The target was bacterial pyruvate ferredoxin oxidoreductase.

Target sequence: MLEIRFHGRGGQGTVIASKVLAVAVAKEGRYVQTFPEYGVERRGAPVVAFTRIDTEPIYIRSKIYAPDHLLVLDPTLIAAIDVTEGLKSGGWIIINTEKKAADFPQFKDFKVAIVDATSIALKHRIGSKAAPIVNSAILGAFAKITGFVGIEAVREAVHELSPVKKDENVKAAQEAYDVAKAPEEK

Starting minibinder sequence: NKLIKKLENGFVLVGRSKDLEEAMAQAQEFVKKLREKYNIDKYFVIIFVDFDDDTGEYLGEVYLIKKQ

Predicted structure:
């Protein structure tokens, strides 16, 4: 069982990201559930979504309280809430930021990886200049950093589920995959 | 089959509840009945629970992806 929590804001494709990951994983032959946190607000408000993955059929009905990994689509949330609430020891925190992993010493007990998904989204004109949509890029980075899903499955799912600019979203996912680096474990 | 074709083309609403666990259970029950009636062994089954801000309800959805 693998459980992933997504942190973003309304309008950033946070719920779509959880659906795209679920479809990508299913295309590789695993069982999935995906759902938002109750009471999700509109554009600009914090948004939480989840993907639950297993090699066996999933009969669990409960929410996710102890995720294995995090994707942080909007780094301003790090100062606003405890994004690590319930995160299992040794989990990945994948952050959309131009900062370095070393800039997050509060996450020393976790594996921190970064990707500047905002710049990639802007380059491909995904969303607006003021509100770039980073979900495809951060999923490409997730595939590279964790290896839990292949980039081809991510590309297919991104193409299928992106509401607009399907080819550009696929390119954004691939670019993030190509440039993403996990920090070396000490 | 029209139902299977619909499920192949995207997420289909099959349950709703103000309780997330109940909406999930409705989708799981739908899949169970689907397996009893049809051979879906060639599909991966995805359950998605969405949230409708306007009604305050969770929406249980199912999608079938062909194994390739």
């Amino acid at each position: 069982m693998l459980e992933i929590r997504f942190h973003g804001r309304g309008g950033q494709g946070t719920v779509i990201a959880s659906k795209v990951l679920a479809v990508a994983v299913a295309k590789e032959g695993r069982y999935v559930q995906t759902f938002p946190e109750y009471g999700v607000e509109r554009r600009g408000a914090p948004v939480v979504a989840f993907t639950r993955i297993d090699t066996e059929p999933i009969y669990i009905r409960s929410k996710i309280y102890a995720p294995d990994h995090l994707l942080v689509l909007d780094p301003t949330l790090i100062a606003a809430i405890d994004v690590t609430e319930g995160l299992k020891s040794g989990g990945w925190i994948i952050i959309n930021t131009e900062k370095k992993a070393a800039d997050f010493p509060q996450f020393k007990d976790f594996k921190v990886a970064i990707v500047d998904a905002t710049s990639i989204a802007l380059k491909h004109r995904i969303g607006s200049k003021a509100a770039p949509i980073v979900n495809s890029a951060i999923l490409g980075a997730f595939a590279k950093i964790t290896g839990f899903v292949g980039i081809e499955a991510v590309r297919e799912a991104v193409h299928e589920l992106s509401p607009v600019k399907k080819d550009e979203n696929v390119k954004a996912a691939q670019e993030a995959y190509d440039v993403a680096k996990a920090p070396e474990e000490k | 089959n029209k139902l299977i074709k619909k499920l192949e083309n995207g997420f289909v609403l099959v349950g709703r509840s103000k309780d997330l666990e109940e909406a999930m259970a409705q989708a799981q029950e739908f899949v169970k009945k689907l397996r009893e009636k049809y051979n879906i062994d060639k599909y991966f089954v995805i359950i998605f629970v969405d949230f409708d801000d306007d009604t305050g309800e969770y929406l249980g959805e199912v999608y079938l992806i062909k194994k390739q």

All structures and effects on binding described here came from computational prediction, not from experiments.

The first mutant, M24A+I46F, ranked lower than the starting design. Binder M24, on helix 2, had rested against target Q33, F35 and R61, and binder I46, on strand 2, against the nonpolar target patch of A22, V23, A26 and V32. The mutant could not be placed reliably on the target. Alanine may have left a gap, or phenylalanine may have crowded the patch.

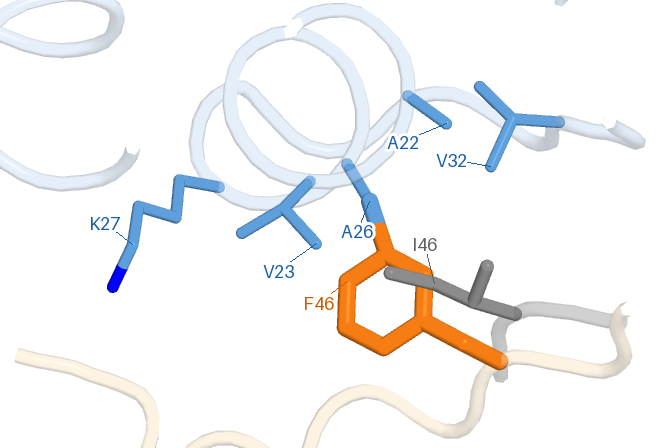
I46F is shown with the old side chain in gray, the new one in orange, and target A22, V23, A26, K27 and V32 in blue. These views use one predicted model apiece and draw its polar contacts as dashes; a bond that most other predictions lack is treated as absent in the text.

I46E+D50N+F51R, all on strand 2, was computed to be unfavorable and also gave no dependable bound structure. In the starting design, binder D50 had only grazed target P36, while binder F51 lay against target Y38 and G39. Burying a carboxylate in the nonpolar patch beneath position 46 was a plausible cost, though it was not tested alone.

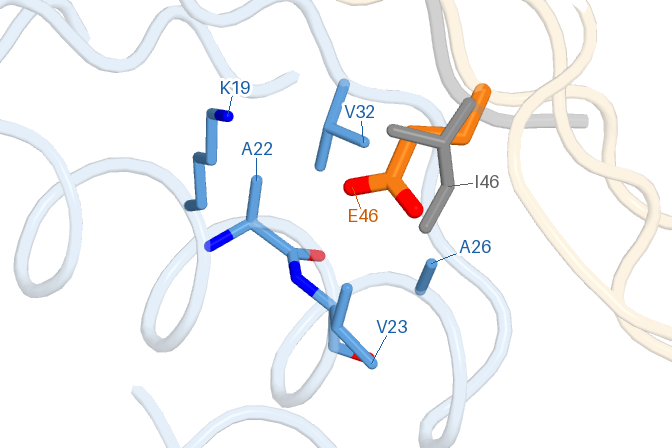
I46E is shown with target K19, A22, V23, A26 and V32.

M24S+F48E+D53K was predicted to impair binding, and its placement was again uncertain. Binder F48, on strand 2, had covered target V15, K19, T34 and F35, whereas the binder's loop residue D53 scarcely reached target V40. Making the nonpolar anchors at 24 and 48 polar probably mattered more than reversing a peripheral charge.

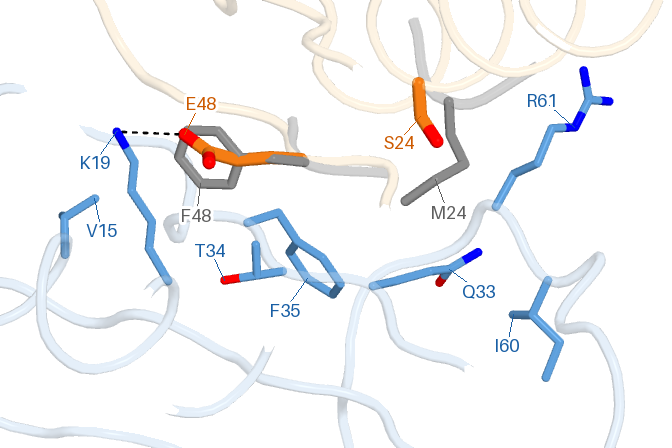
F48E and M24S are shown with target V15, K19, Q33, T34, F35 and R61.

I47V+G56A+E61H ranked far higher and became the running best. Binder I47 had shared a backbone hydrogen bond with target T34. V47 kept it and also bonded to the backbone of target V32, as did binder V45, while binder F44 gained contact with target R30. On strand 3, position 56 stayed clear of the target, and H61 gave up a faint contact with target K19. Longer pairing between binder strand 2 and the target strand could explain the gain, but no single substitution could be credited.

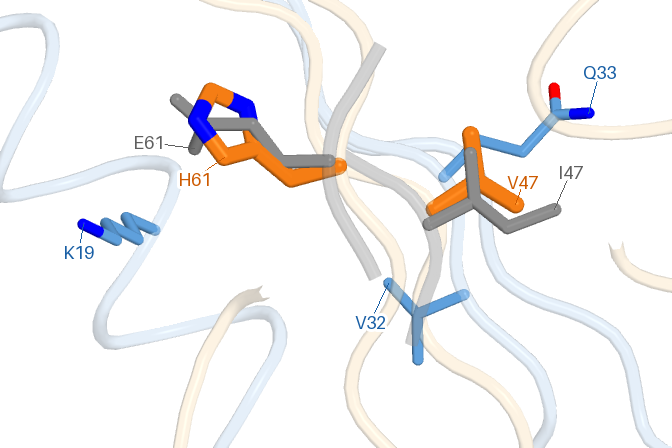
I47V and E61H are shown with target K19, V32 and Q33.

L20M+F44L was computed to be strongly unfavorable. On helix 2, M20 met target F35 and K63 just as leucine had. On strand 2, F44 had spanned target G29, R30 and Y31, but L44 exchanged R30 for A26, and the backbone bond between binder V45 and target V32 disappeared. A flat ring at 44 may have helped to hold this end of the strand pairing together.

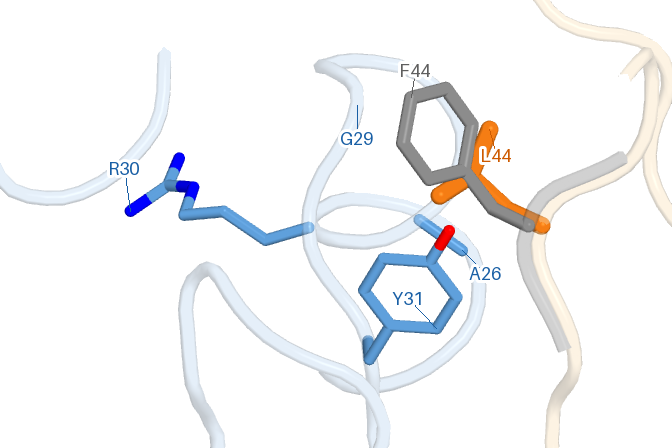
F44L is shown with target A26, G29, R30 and Y31.

A25I+F48L+F51I ranked lower than the running best. I25, on helix 2, still touched target R61, but L48 no longer reached target V15, and position 51 shifted from target G39 to P36. Binder D50 gained a salt bridge to target K19, while binder F11 and E21 lost target K19 and S62, respectively. The changes were too scattered to point to one cause.

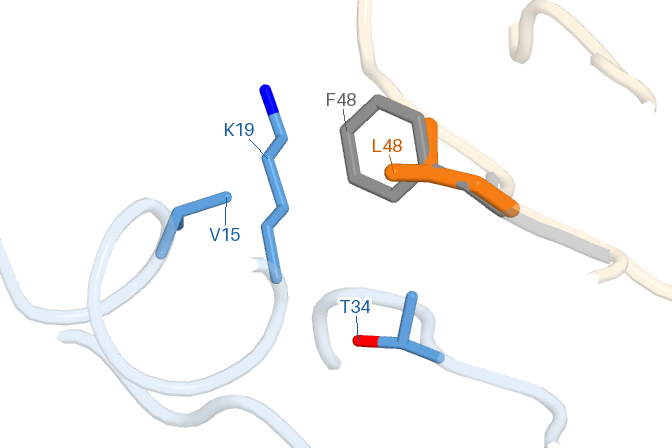
F48L is shown with target V15, K19 and T34.

F44Y+V45I+D53E left the ranking essentially unchanged and was not kept. Y44 covered target G29, R30 and Y31 as phenylalanine had, and I45 preserved valine's contact with target Y31 and its backbone bond to target V32. E53 settled against target V40 with no evident benefit. The strand appeared to tolerate these conservative substitutions.

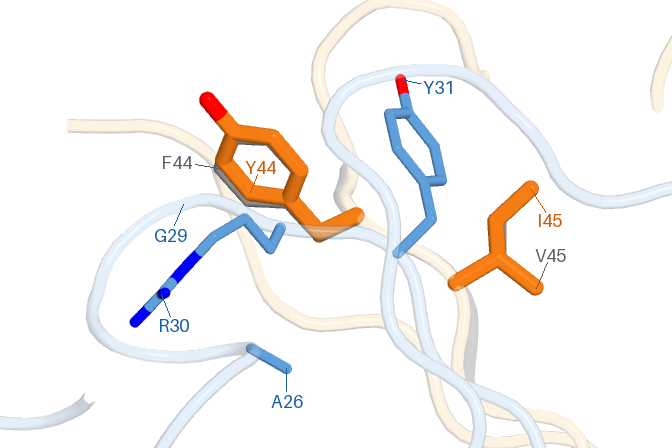
F44Y and V45I are shown with target A26, G29, R30 and Y31.

For F11W+F44P, the prediction was impaired binding. The binder's loop residue F11 had touched target K19 and V23, and W11 retained only V23. P44 lay against target A26 and G29, losing R30 and Y31, and binder Y63 lost its packing against target V23 and E160. Proline has neither an aromatic face nor a backbone NH, so it was probably a poor fit for this strand, although tryptophan may have shared the blame.

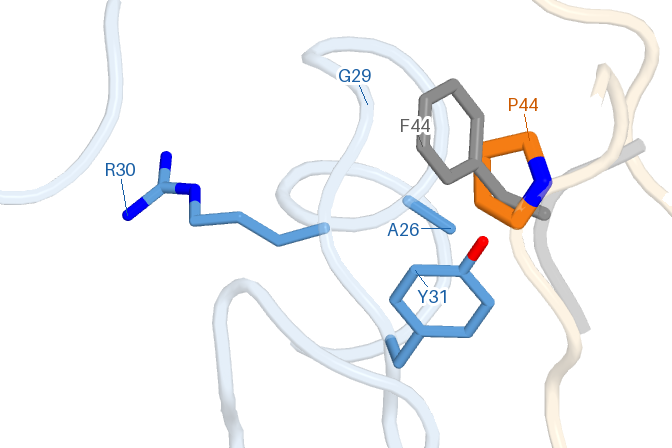
F44P is shown with target A26, G29, R30 and Y31.

M24L+Y63R was predicted to improve binding greatly, and both substitutions were carried forward. L24 kept methionine's contacts with target F35 and R61. On strand 3, Y63 had touched target V23 and hydrogen-bonded to target E160, whereas R63 formed a salt bridge with E160, despite lying near the positive charge of target K27. Another salt bridge appeared between binder E29 and target R61. The new charge pairs and the less flexible leucine could each have contributed.

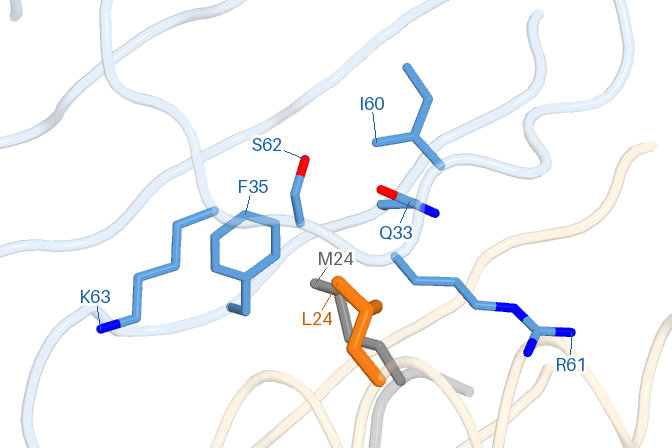
M24L is shown with target Q33, F35, I60, R61, S62 and K63.

E21Y+Q28L, both on helix 2, was computed to be roughly neutral and was set aside. Y21 stayed against target S62 and K63 and added F35, but lacked glutamate's hydrogen bond to the K63 backbone. L28 stayed against target Y59 and R61 without glutamine's bond to the backbone of target I58. Either those bonds were worth little or nonpolar contact made up for them.

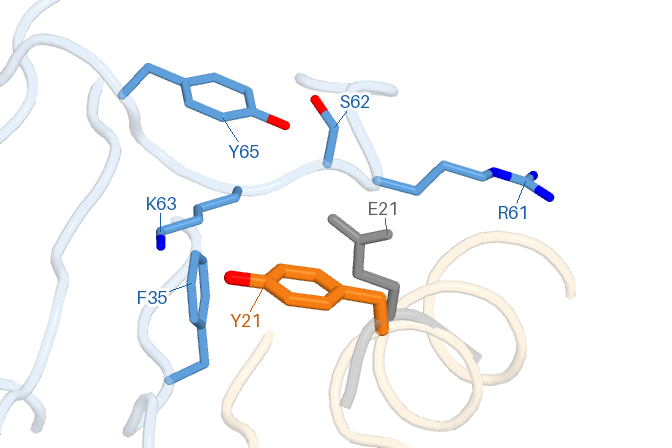
E21Y is shown with target F35, R61, S62, K63 and Y65.

K32R+D53E ranked about level with the running best, which stayed in place. K32, on helix 2, had made no lasting contact, and R32 came near the similarly charged target R61. At position 53, aspartate had brushed target V40 and E41, and glutamate brushed only E41. Both substitutions preserved charge at the edge of the interface, which may be why little changed.

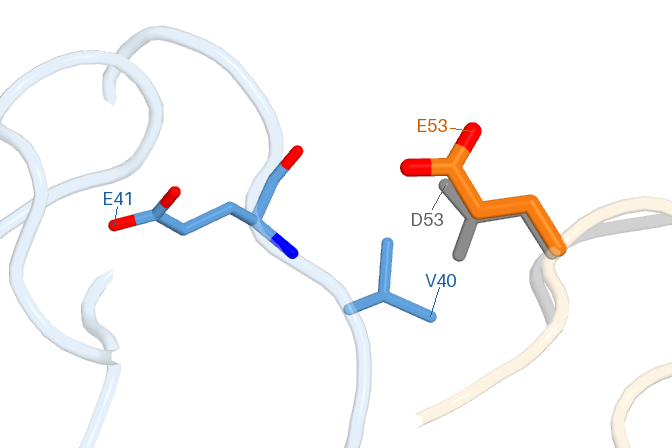
D53E is shown with target V40 and E41.

L24Y+F51M ranked far lower. Y24 hydrogen-bonded to target Q33 and still touched R61, but lost leucine's contact with target F35, and binder E21 came away from target S62 and K63. M51 only skimmed target G39 and V40, where phenylalanine had sat against G39. The bulky tyrosine may have pushed helix 2 off the target loop, at a cost that its hydrogen bond did not repay.

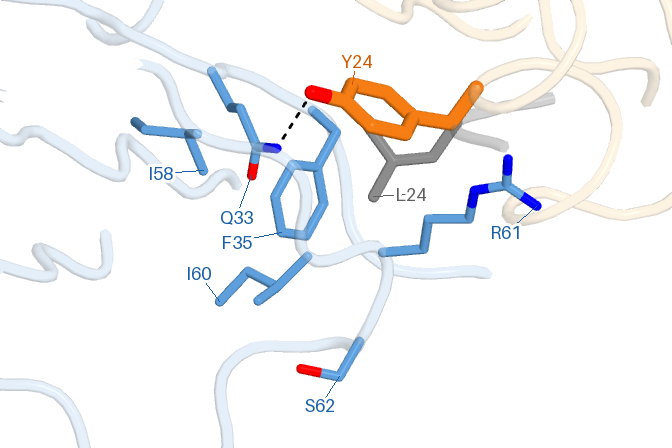
L24Y is shown with target Q33, F35, I58, I60, R61 and S62.

Q28H+V47Q made no appreciable difference to predicted binding and was not adopted. H28 remained against target Y59 and R61 but lost the bond to the backbone of target I58. Q47 took up a bond to that backbone, added one to target Q33 and maintained the strand pairing. Polar groups must shed water to bond with each other, which may explain the lack of a net gain.

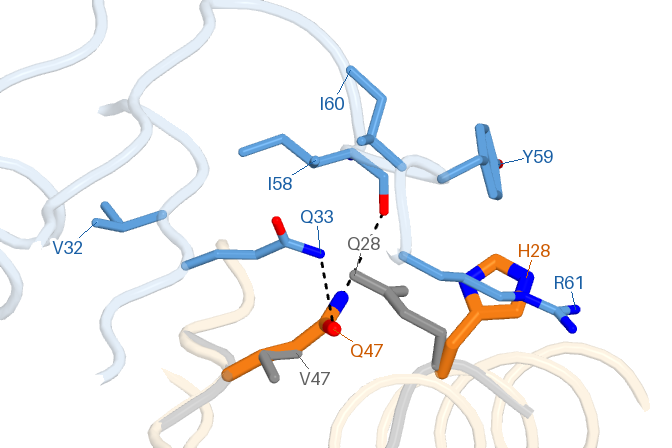
V47Q and Q28H are shown with target V32, Q33, I58, Y59, I60 and R61.

F44Y+F48M was computed to be favorable and became the new running best. Each side chain kept its predecessor's target partners: G29, R30 and Y31 for Y44, and K19 and T34 for M48. Binder D50 gained a salt bridge to target K19 as binder F11 left that lysine, and binder Q28 gained a hydrogen bond to target Q33. F44Y had earlier been part of a neutral mutant, which hinted at a role for the flexible methionine, but neither substitution was isolated.

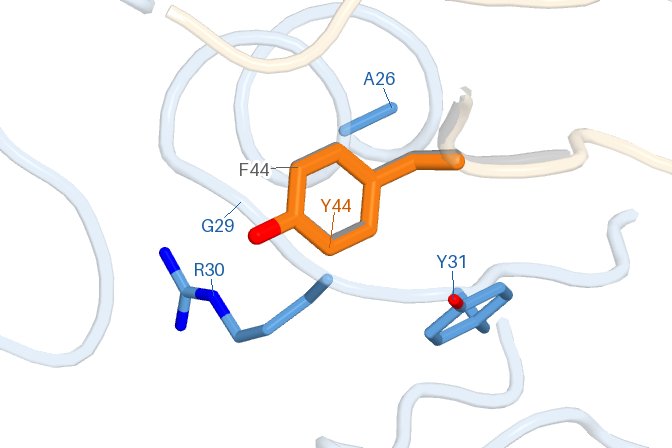
F44Y is shown with target A26, G29, R30 and Y31.

L24Y+M48H+F51V was predicted to impair binding severely. Y24 again bonded to target Q33, this time keeping F35 but losing S62. Binder E21 again left target S62 and the K63 backbone, and binder L20 lost target K63. H48 replaced packing against target T34 with a hydrogen bond, and position 51 moved from target Y38 to P36. The repeated loosening of helix 2 suggested that tyrosine was too large at 24, although both mutants carrying it also replaced F51.

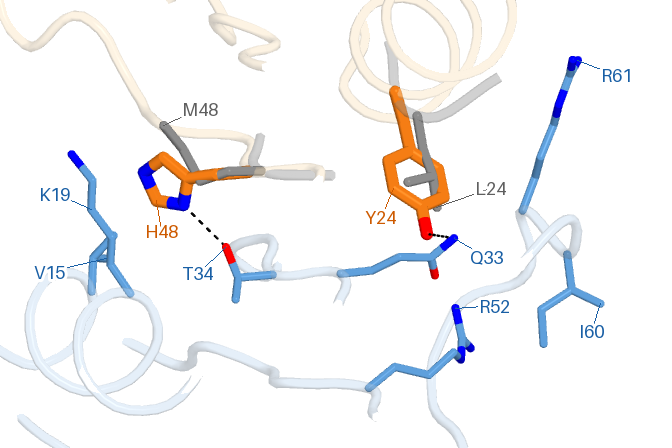
L24Y and M48H are shown with target V15, K19, Q33, T34, R52, I60 and R61.

With R35N+V45I+D53E, the ranking hardly moved, and the running best was retained. N35, on helix 2, lost arginine's contact with target P57, and binder Q28 lost its bond to target Q33. I45 behaved like valine, and position 53 had no stable contact before or after. Neither lost interaction seemed essential.

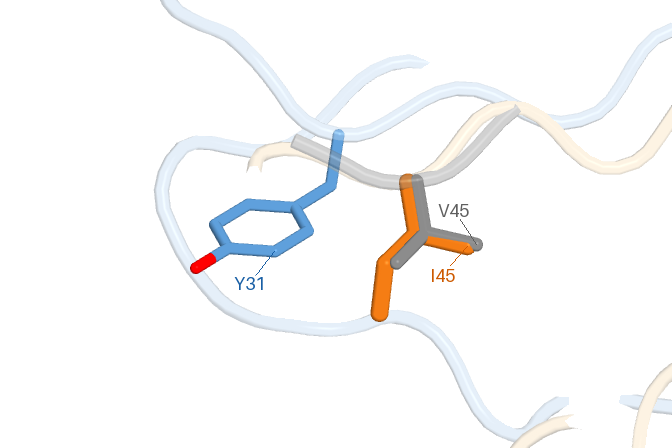
V45I is shown with target Y31.

L20F+E29L+V45R was computed to be unfavorable. F20 kept leucine's contacts with target F35 and K63, but the neighboring binder E21 lost its hold on target S62 and K63. L29 gave up the salt bridge to target R61, while R45 preserved the strand pairing and additionally reached target P57. The missing charge pair and crowding by the ring at 20 were both plausible causes.

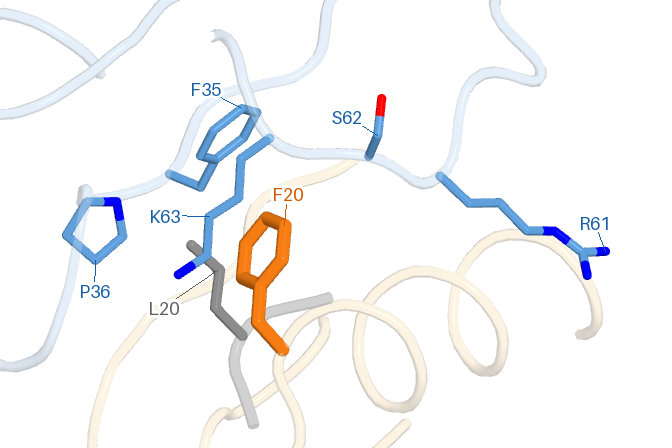
L20F is shown with target F35, P36, R61, S62 and K63.

F11Y+D50E ranked about the same as the running best and was not carried forward. Where F11 had rested on target V23, Y11 made only glancing contact with target V23 and E160. E50 kept the salt bridge to target K19, suggesting that the flexible lysine could accommodate either length of acidic side chain.

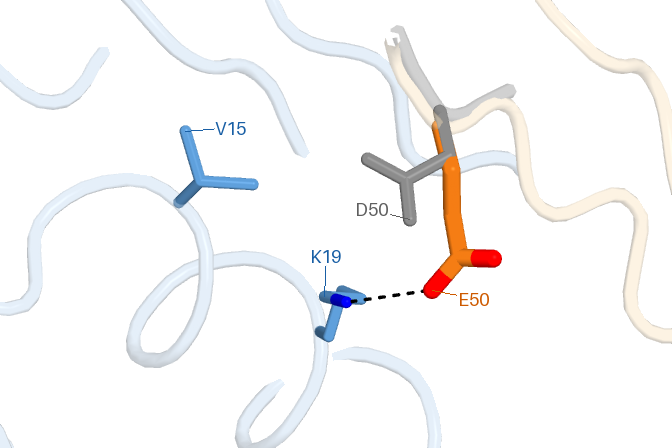
D50E is shown with target V15 and K19.

The overall best design carried M24L+F44Y+I47V+F48M+G56A+E61H+Y63R. It ranked far higher than the start, and its interface was predicted with confidence.

Final sequence: NKLIKKLENGFVLVGRSKDLEEALAQAQEFVKKLREKYNIDKYYVIVMVDFDDDTAEYLGHVRLIKKQ

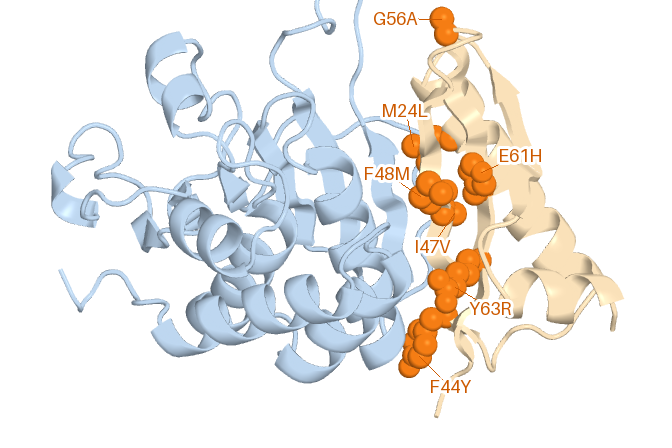
The whole final complex is shown with the target in pale blue, the binder in pale orange, and side chains that differ from the start as orange spheres.

The predictions favored a binder whose strand 2 paired with the backbone of target V32 and T34 through positions 45, 47 and 49. Along that strand, they favored an aromatic ring at 44 over target G29, R30 and Y31, isoleucine at 46 against target V23 and A26, and methionine or phenylalanine at 48 against target K19 and T34. On helix 2, the best design used a medium-sized nonpolar side chain at 24 against target F35 and R61, with positions 20 and 21 staying close to the target loop around S62 and K63. Complementary charges surrounded this core: binder R63 for target E160, binder E29 for target R61, and either acid at 50 for target K19.

Because substitutions were always tested in groups, the cautions remained inferences. The predictions disfavored mutants with a very small residue or tyrosine at 24, leucine or proline at 44, phenylalanine or glutamate at 46, or leucine, histidine or glutamate at 48. Every mutant that replaced F51, or that separated binder position 21 from target S62, also ranked lower. Preserving the strand pairing and the fit of helix 2 appeared to matter more than adding side-chain hydrogen bonds.